# Reading a minibinder's interface with adenosylmethionine decarboxylase

The target was adenosylmethionine decarboxylase, an enzyme of polyamine biosynthesis. Its site combined several charged side chains with a loop rich in glycine and proline.

Target sequence: MNGLHLTADLYDCAADALLVDVALLTRLCHDRVAACGLQAVADCWHRFPDGPIGPGGMTGVVLLAESHLAIHTWPERGGVTLDVYVCNFGGDNSARAEALLQSLLQAFAPARQQIQRLQRGLEESA

Starting minibinder, 85 residues: DIFARQRENLEEVPEELREIYEGVGAGDHEAIDRRFERLLRERGIKSEAARRRLMAIYSRLRRARSPERAAELLRRMAEVIREAQ

Here is the predicted structure of the unmutated complex.
């Protein structure tokens, strides 16, 4: 059971509409997942209440076949935190996960980003 | 002074937004909060989506540390206003 878990912290994203519009963000995620050859099977989203001057952020997950995409937006900072997890059973989904991450980076257009890569499900004590 | 130089790049931005820009440079958060709230009301921005976009951009503008960032955010606000009119 072998997997790749990508995390991304995005700062000062230029794509302001994506940070506050749950329908727009949902459609983007499904389109970019499909374009990268991954299969979305379900999603769940929550929009937090707006404050007096600042809009509430959003949190959500898109379930993929044996994997996921999770996103949280921080509109008051122009920020996004997201992660992509894929399992490689029966095929190599790592390249697809990297492509999805790059596609999302292009869409959010952050000024700065921090990316981490984690190997998951390795048998280290065998 | 640095904010004054960037003002020339804001000629096409509506006057009320330029006044907000000057307030960011001066650090007068109460004044720019009032100007932003008035702008939303006077421009008749009824779309919830447009209002939430403007609120997000304004929150970032309020915290901008450079005149270049503030000018970029103001130009973005002007675009959203035009799209919502």
């Amino acid at each position: 059971m072998n997997g790749l878990h990508l995390t991304a912290d995005l700062y000062d994203c230029a794509a302001d509409a994506l940070l506050v519009d749950v329908a727009l963000l949902t459609r983007l995620c499904h389109d970019r997942v499909a374009a990268c050859g991954l299969q979305a099977v379900a999603d769940c989203w929550h929009r937090f209440p707006d404050g007096p001057i600042g809009p509430g952020g959003m949190t959500g997950v898109v379930l993929l076949a044996e994997s996921h995409l999770a996103i949280h937006t921080w509109p008051e900072r122009g920020g996004v935190t997201l992660d992509v997890y894929v399992c490689n059973f029966g095929g190599d989904n790592s390249a697809r996960a990297e492509a999805l991450l790059q596609s999302l980076l292009q869409a959010f257009a952050p000024a700065r980003q921090q990316i981490q890569r984690l190997q998951r499900g390795l048998e280290e004590s065998a | 002074d640095i904010f004054a130089r960037q003002r020339e790049n804001l000629e096409e931005v509506p006057e009320e937004l330029r006044e907000i820009y000057e307030g960011v440079g001066a650090g007068d958060h109460e004044a720019i909060d009032r100007r932003f709230e008035r702008l939303l009301r006077e421009r008749g921005i009824k779309s919830e989506a447009a209002r939430r976009r403007l609120m997000a951009i304004y929150s970032r503008l309020r915290r901008a540390r450079s005149p270049e960032r503030a000018a970029e955010l103001l130009r973005r606000m002007a675009e959203v206003i035009r799209e919502a009119q």

The target's loop ran from Asp50 to Gly56, and the site also included Asp12, Asp16, Val20, Arg47 and the stretch from Pro75 to Gly78. The binder met this surface mainly through helix 4, with additional contacts from helices 3 and 5.

All structures and binding outcomes here were computed, not measured. Each mutant was built on the baseline, the best design up to that point, and displaced it only by doing better. Residues belong to the binder unless identified as the target's.

## R43Q + S59F

Arg43 in helix 3 had no lasting target contact, while Ser59 in helix 4 rested against target Glu76. The predicted verdict on these replacements was essentially unchanged binding. Phe59 additionally reached target Ile53 and Gly54, but Arg52 and Ala56 lost their packing against target Pro55, perhaps offsetting the gain.

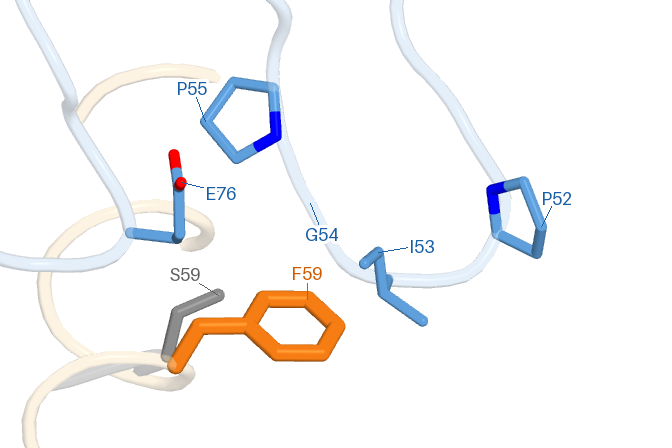
S59F near target Ile53, Gly54 and Glu76, with the old side chain gray, the new one orange and target residues blue. In every panel, a dashed line is a polar contact in that particular model; a bond that most other predictions lack is treated as absent in the text.

## F36I + I57M + R76Y

Phe36 grazed target Ile53, while Ile57 leaned on target Asp16 and Arg76, from helix 5, formed a salt bridge with that aspartate. With all three replaced, the forecast was severe impairment. No reliable binding arrangement emerged. Losing the salt bridge was a plausible cause, though not an isolated one.

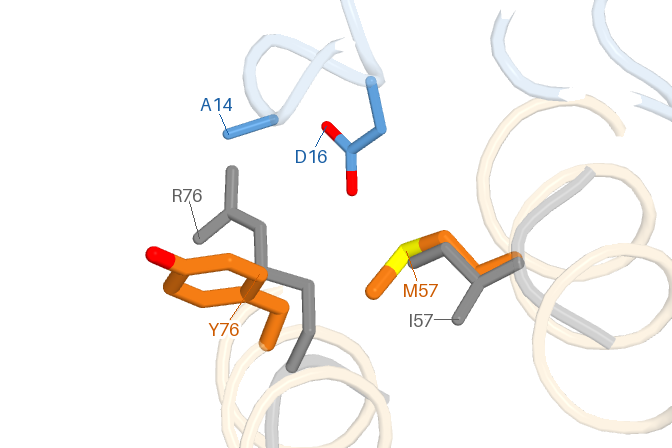
R76Y and I57M beside target Ala14 and Asp16.

## V24A + I57L

Val24 in helix 2 lacked a consistent target contact, and Ile57 in helix 4 touched target Asp16. Under this pair, predicted affinity went up, and the mutant became the baseline. Leu57 still touched target Asp16, Ala24 stayed uninvolved, and Met55 lost contact with target Pro55. These contacts did not explain the gain, although both new residues generally suit helices better than their beta-branched predecessors.

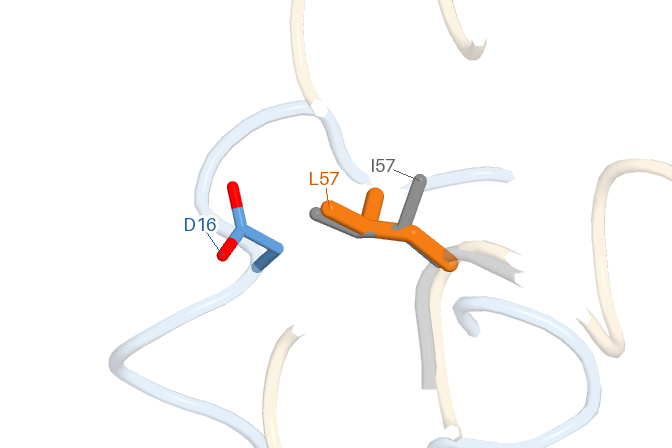
I57L beside target Asp16.

## I20L + E42R + S59F

Neither Ile20 nor Glu42 engaged the target. In this baseline, Ser59 touched target Glu76 and hydrogen-bonded to the backbone of target Ile53. The computed verdict was about equal binding. Phe59 traded that bond for packing against target Ile53 and Gly54, possibly an even exchange, and Met55 regained target Pro55.

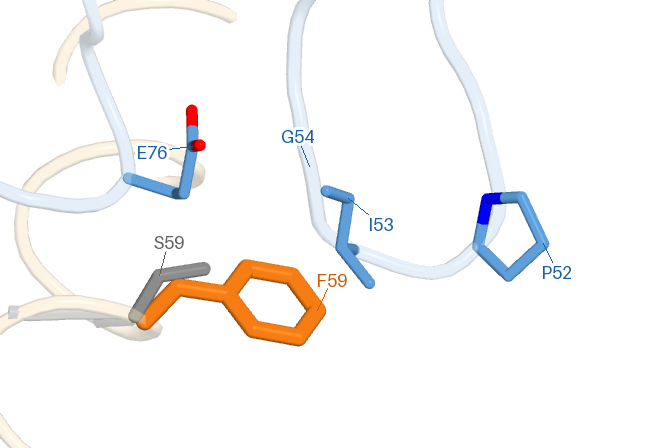
S59F among target Pro52, Ile53, Gly54 and Glu76.

## A56S + L57F + R60L

Ala56 nestled against target Pro55 and Pro75, and Leu57 against target Asp16. Arg60 paired with target Asp12, bonded to the target's Cys13 backbone and lay along its Arg77 and Gly78. With these helix 4 replacements, modelled binding was badly impaired, and the binder could not be placed with confidence. A hydroxyl between prolines, a bulky ring or the loss of arginine's polar contacts could each have contributed.

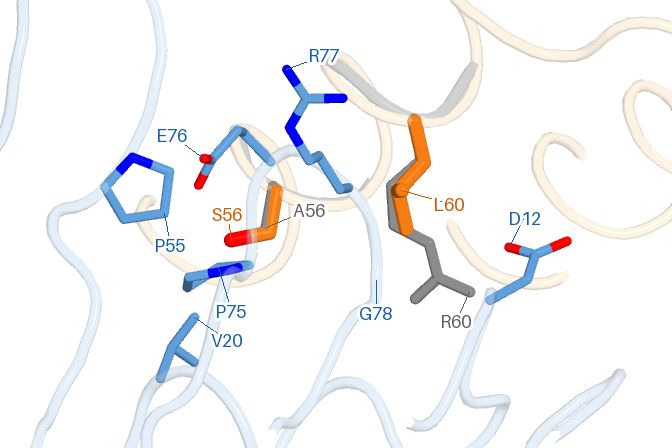
R60L and A56S laid onto the baseline's pose, near target Asp12, Pro55, Pro75 and Arg77.

## S59F + I81V

Ser59 contacted target Ile53 and Glu76, whereas Ile81 in helix 5 had no regular target partner. Under these replacements, expected affinity held roughly steady. Phe59 again covered target Ile53, Gly54 and Glu76, while Met55 picked up target Pro55 and Arg60 target Glu76. Extra contact was apparently not enough.

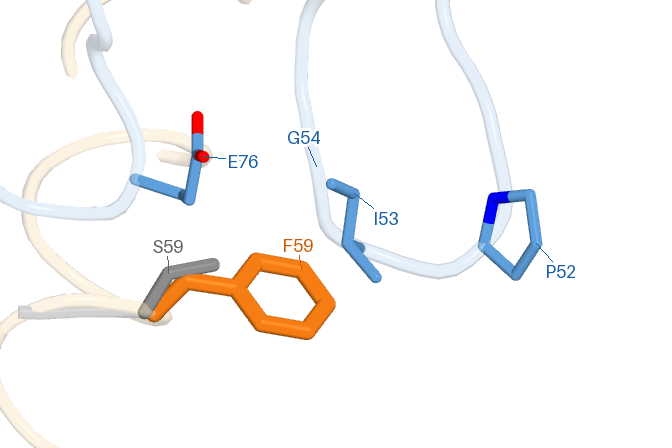
S59F facing target Ile53, Gly54 and Glu76.

## L57I + Y58K + S59A

Leu57 touched target Asp16, Tyr58 had no persistent target contact, and Ser59 bonded to the target's Ile53 backbone. The verdict was little change in predicted binding. Ile57 only brushed target Asp16, and Met55 recovered target Pro55. Ala59 kept target Glu76 without the hydrogen bond, suggesting that this bond was dispensable.

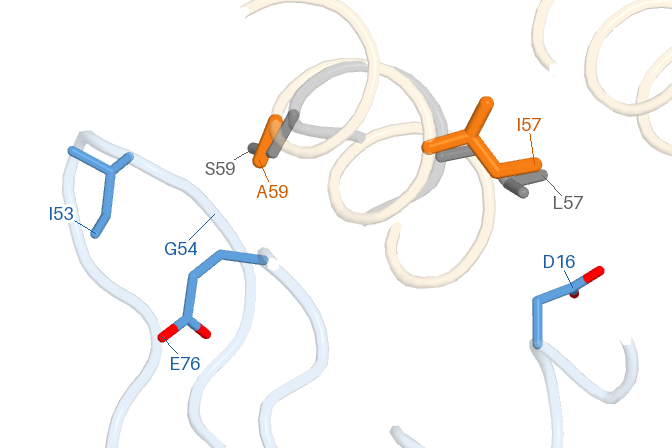
S59A and L57I with target Asp16, Ile53 and Glu76.

## E48R + R53Y

Glu48 formed a salt bridge with target Arg47, and Arg53 formed another with target Asp16 while touching target Ala17. Once both were replaced, the prediction was a large impairment, with no dependable complex. The likely problem was electrostatic: one replacement set a positive charge opposite an arginine, and the other withdrew one from an aspartate.

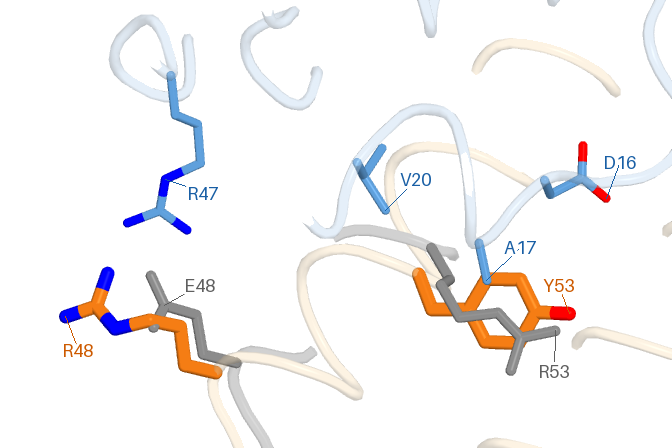
R53Y and E48R near target Asp16, Ala17 and Arg47.

## R52K + S59N

Arg52 paired with target Asp50, bonded to the backbones of target Val20 and Gly56, and lay against target Val20, Arg47 and Pro55. Ser59 met target Ile53 and Glu76. Under this pair, computed affinity went down. Asn59 preserved serine's contacts, whereas Lys52 kept the salt bridge but lost the backbone bonds. Lysine's amine probably could not reproduce the bonding of arginine's broad guanidinium group.

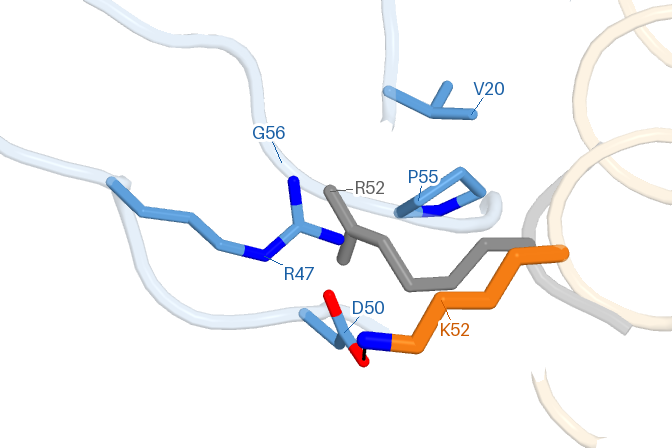
R52K among target Val20, Arg47, Asp50, Pro55 and Gly56.

## R34D + A56I + S59Y

Arg34 had no stable target contact, Ala56 sat against target Pro55 and Pro75, and Ser59 met target Ile53 and Glu76. The modelled verdict was greatly reduced binding, without a trustworthy arrangement. Because position 59 had already tolerated a ring, crowding by Ile56 was a reasonable suspect, although the other replacements were not cleared.

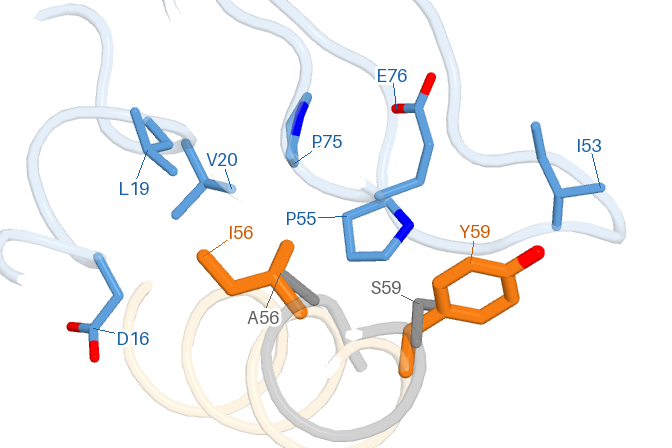
A56I and S59Y near target Ile53, Pro55, Pro75 and Glu76.

## D33L + R76Y

Asp33 in helix 3 touched target Ile53, and Arg76 paired with target Asp16. With these replacements introduced, expected binding suffered heavily. Leu33 merely skimmed target Pro52, Tyr76 rested on target Ala14 with no salt bridge, and Met55 lost target Gly54. A second poor result involving R76Y suggested that target Asp16 needed its partner, though D33L may have shared the blame.

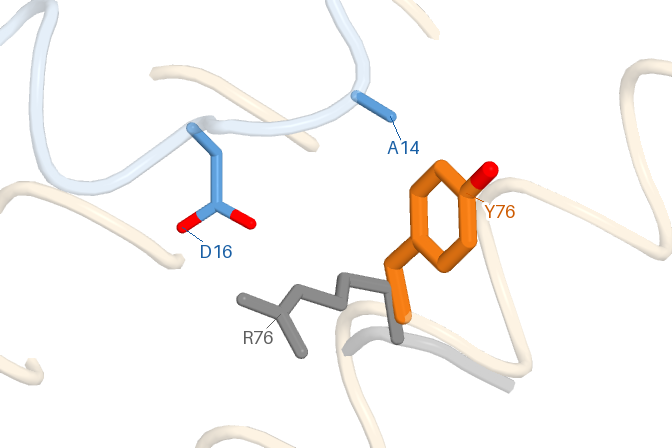
R76Y beside target Ala14 and Asp16.

## A56L + R60L + R76I

Ala56 touched target Pro55 and Pro75, while Arg60 and Arg76 formed salt bridges with target Asp12 and Asp16, respectively. Under these hydrophobic replacements, predicted affinity fell sharply, and no convincing complex formed. The mutant probably overfilled a tight space while leaving acidic groups short of partners.

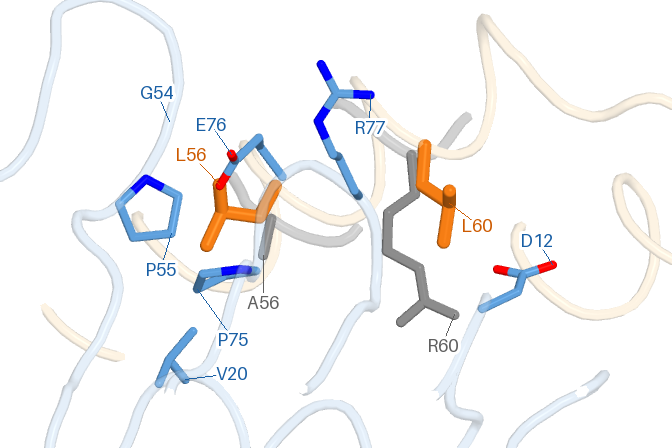
R60L and A56L laid onto the baseline's pose, near target Asp12, Pro55 and Pro75.

## R60K + R62P + R63S

Arg60 engaged target Asp12, Cys13, Arg77 and Gly78. Arg62 scarcely reached target Ile53, and Arg63 lay near the similarly charged target Arg77. The computed verdict was far weaker binding, with the binder's placement uncertain. Proline lacks the backbone hydrogen that helices rely on, so Pro62 may have distorted helix 4, but it was not tested separately.

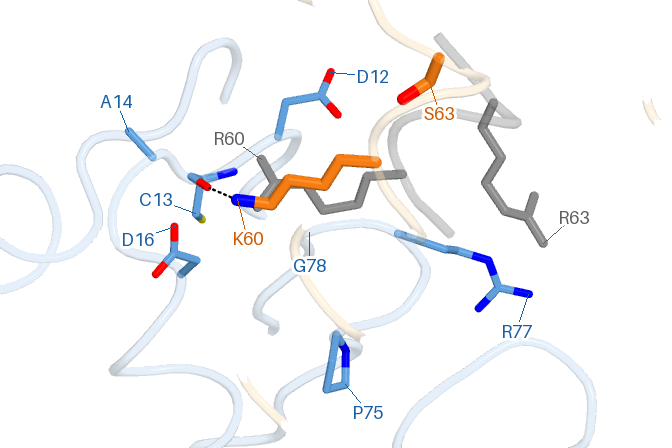
R60K and R63S near target Asp12, Cys13, Arg77 and Gly78.

## R52M + L57N

Arg52 held target Asp50 and the backbones of target Val20 and Gly56, while Leu57 touched target Asp16. With both replaced, the forecast for binding was impairment. Met52 retained packing against target Val20, Arg47 and Pro55 but made none of arginine's polar bonds. Asn57 gained a hydrogen bond to target Asp16, which seemingly did not compensate.

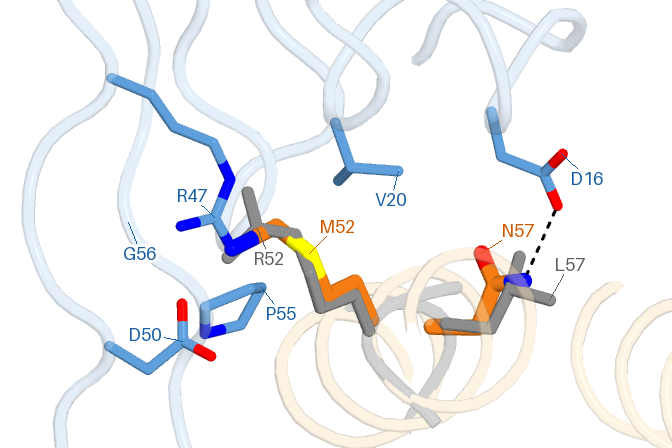
R52M and L57N with target Asp16, Val20, Asp50 and Gly56.

## R53Y + Y58V

Arg53 paired with target Asp16 and touched target Ala17, whereas Tyr58 had no steady partner on the target. Under these replacements, modelled affinity dropped steeply, leaving no credible complex to inspect. Both mutants containing R53Y fared badly, which implicated the lost salt bridge without isolating it.

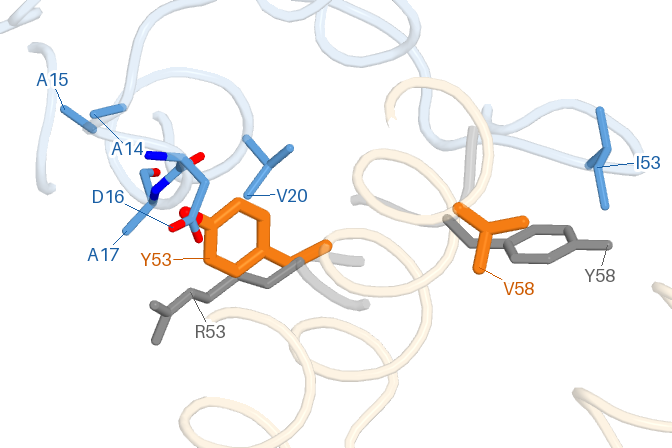
R53Y and Y58V laid onto the baseline's pose, near target Asp16, Ala17 and Ile53.

## R60Q + R76H

Arg60 bonded to target Asp12 and Cys13, and Arg76 to target Asp16. The predicted verdict was largely unchanged binding. Gln60 still lay along target Arg77 and Gly78 and found a hydrogen bond to the target's Pro75 backbone. His76 touched and hydrogen-bonded to target Asp16. Suitable polar contacts could apparently stand in for both salt bridges.

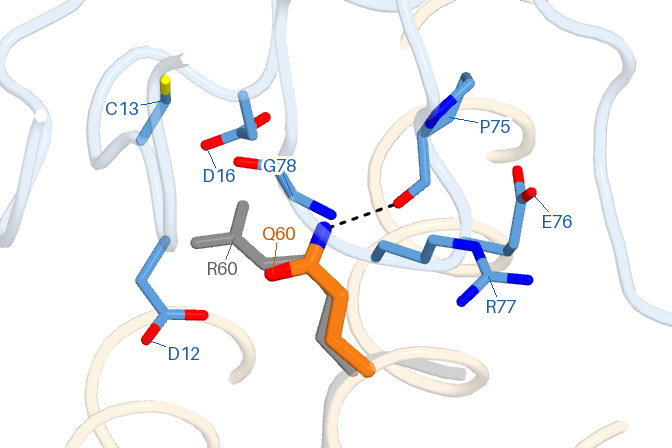
R60Q among target Asp12, Cys13, Pro75, Arg77 and Gly78.

## Y58K + S59F + A64V

Tyr58 and the loop residue Ala64 had no sustained target contacts, while Ser59 met target Ile53 and Glu76. With all three replaced, the prediction was improved binding, and this mutant became the baseline. Phe59 covered target Ile53, Gly54 and Glu76, and Met55 shifted from target Gly54 to Pro55. Earlier S59F mutants had brought no gain, so Lys58 or Val64 may have helped indirectly, as neither engaged the target.

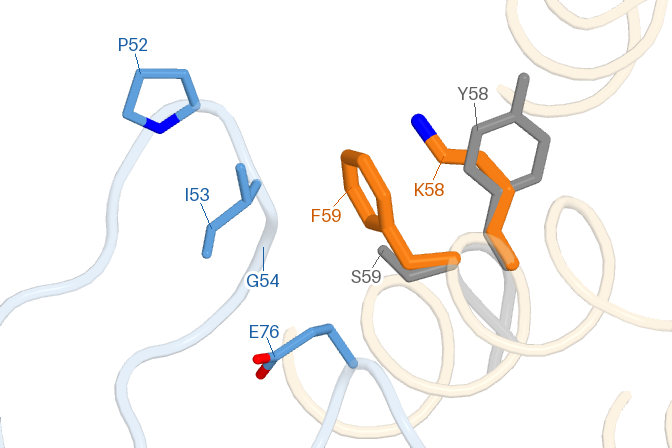
S59F and Y58K with target Pro52, Ile53, Gly54 and Glu76.

## F3W + E12G

Neither Phe3 in helix 1 nor Glu12 in a loop made lasting contact with the target. Under this pair, computed affinity went up, and both replacements joined the baseline. Trp3 and Gly12 also stayed out of the interface, so the contacts offered no explanation.

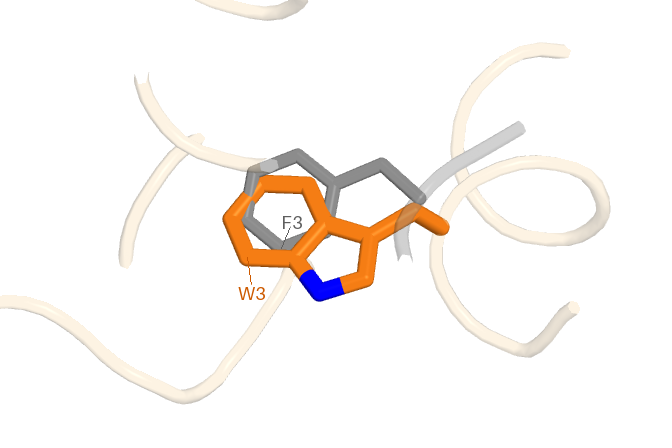
F3W, with no target residue close enough to be drawn.

## R52K + R60K

Arg52 bonded to target Asp50 and the target's Val20 and Gly56 backbones. Arg60 bonded to the target's Cys13 backbone and lay along its Glu76, Arg77 and Gly78. The verdict was much weaker predicted binding, with no reliable complex. Both charges were conserved, so arginine's reach and hydrogen-bonding geometry probably mattered.

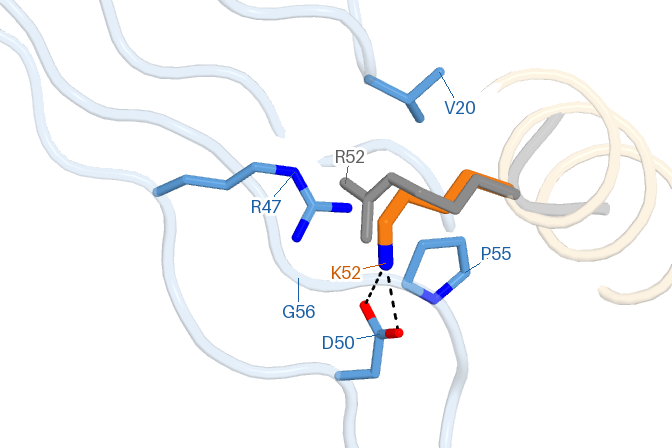
R52K near target Val20, Asp50, Pro55 and Gly56.

## The final design

The best design carried F3W + E12G + V24A + I57L + Y58K + S59F + A64V. It was predicted to bind far better than the starting design, with a confidently modelled interface.

Final sequence: DIWARQRENLEGVPEELREIYEGAGAGDHEAIDRRFERLLRERGIKSEAARRRLMALKFRLRRVRSPERAAELLRRMAEVIREAQ

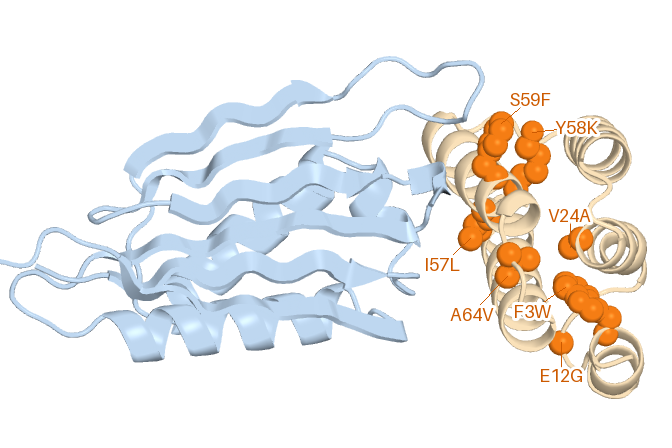
The whole final complex, with the target pale blue, the binder pale orange and side chains that differ from the start as orange spheres.

## What this target wants from a binder

The predictions favored an interface carried by helix 4. Arginine suited position 52, where it reached both target Asp50 and the target's backbone. Glu48 complemented target Arg47, Arg53 and Arg76 paired with target Asp16, and Arg69 paired with target Asp12. Positions 60 and 76 appeared to need well-placed hydrogen bonding, supplied by arginines or by Gln60 together with His76.

Among these polar contacts, the favored design kept a small alanine at 56 against the target's prolines, flanked by Met55 and Leu57. Position 59 was permissive, accepting small or polar residues as well as phenylalanine. Every improved mutant also changed residues outside the interface, making such positions worth exploring.

The predictions argued against lysine or methionine at 52, tyrosine at 53, larger residues at 56, lysine at 60, hydrophobic replacements at 60 or 76, charge reversal at 48 and proline within helix 4. Each was tested only alongside other replacements, so these cautions remain inferences.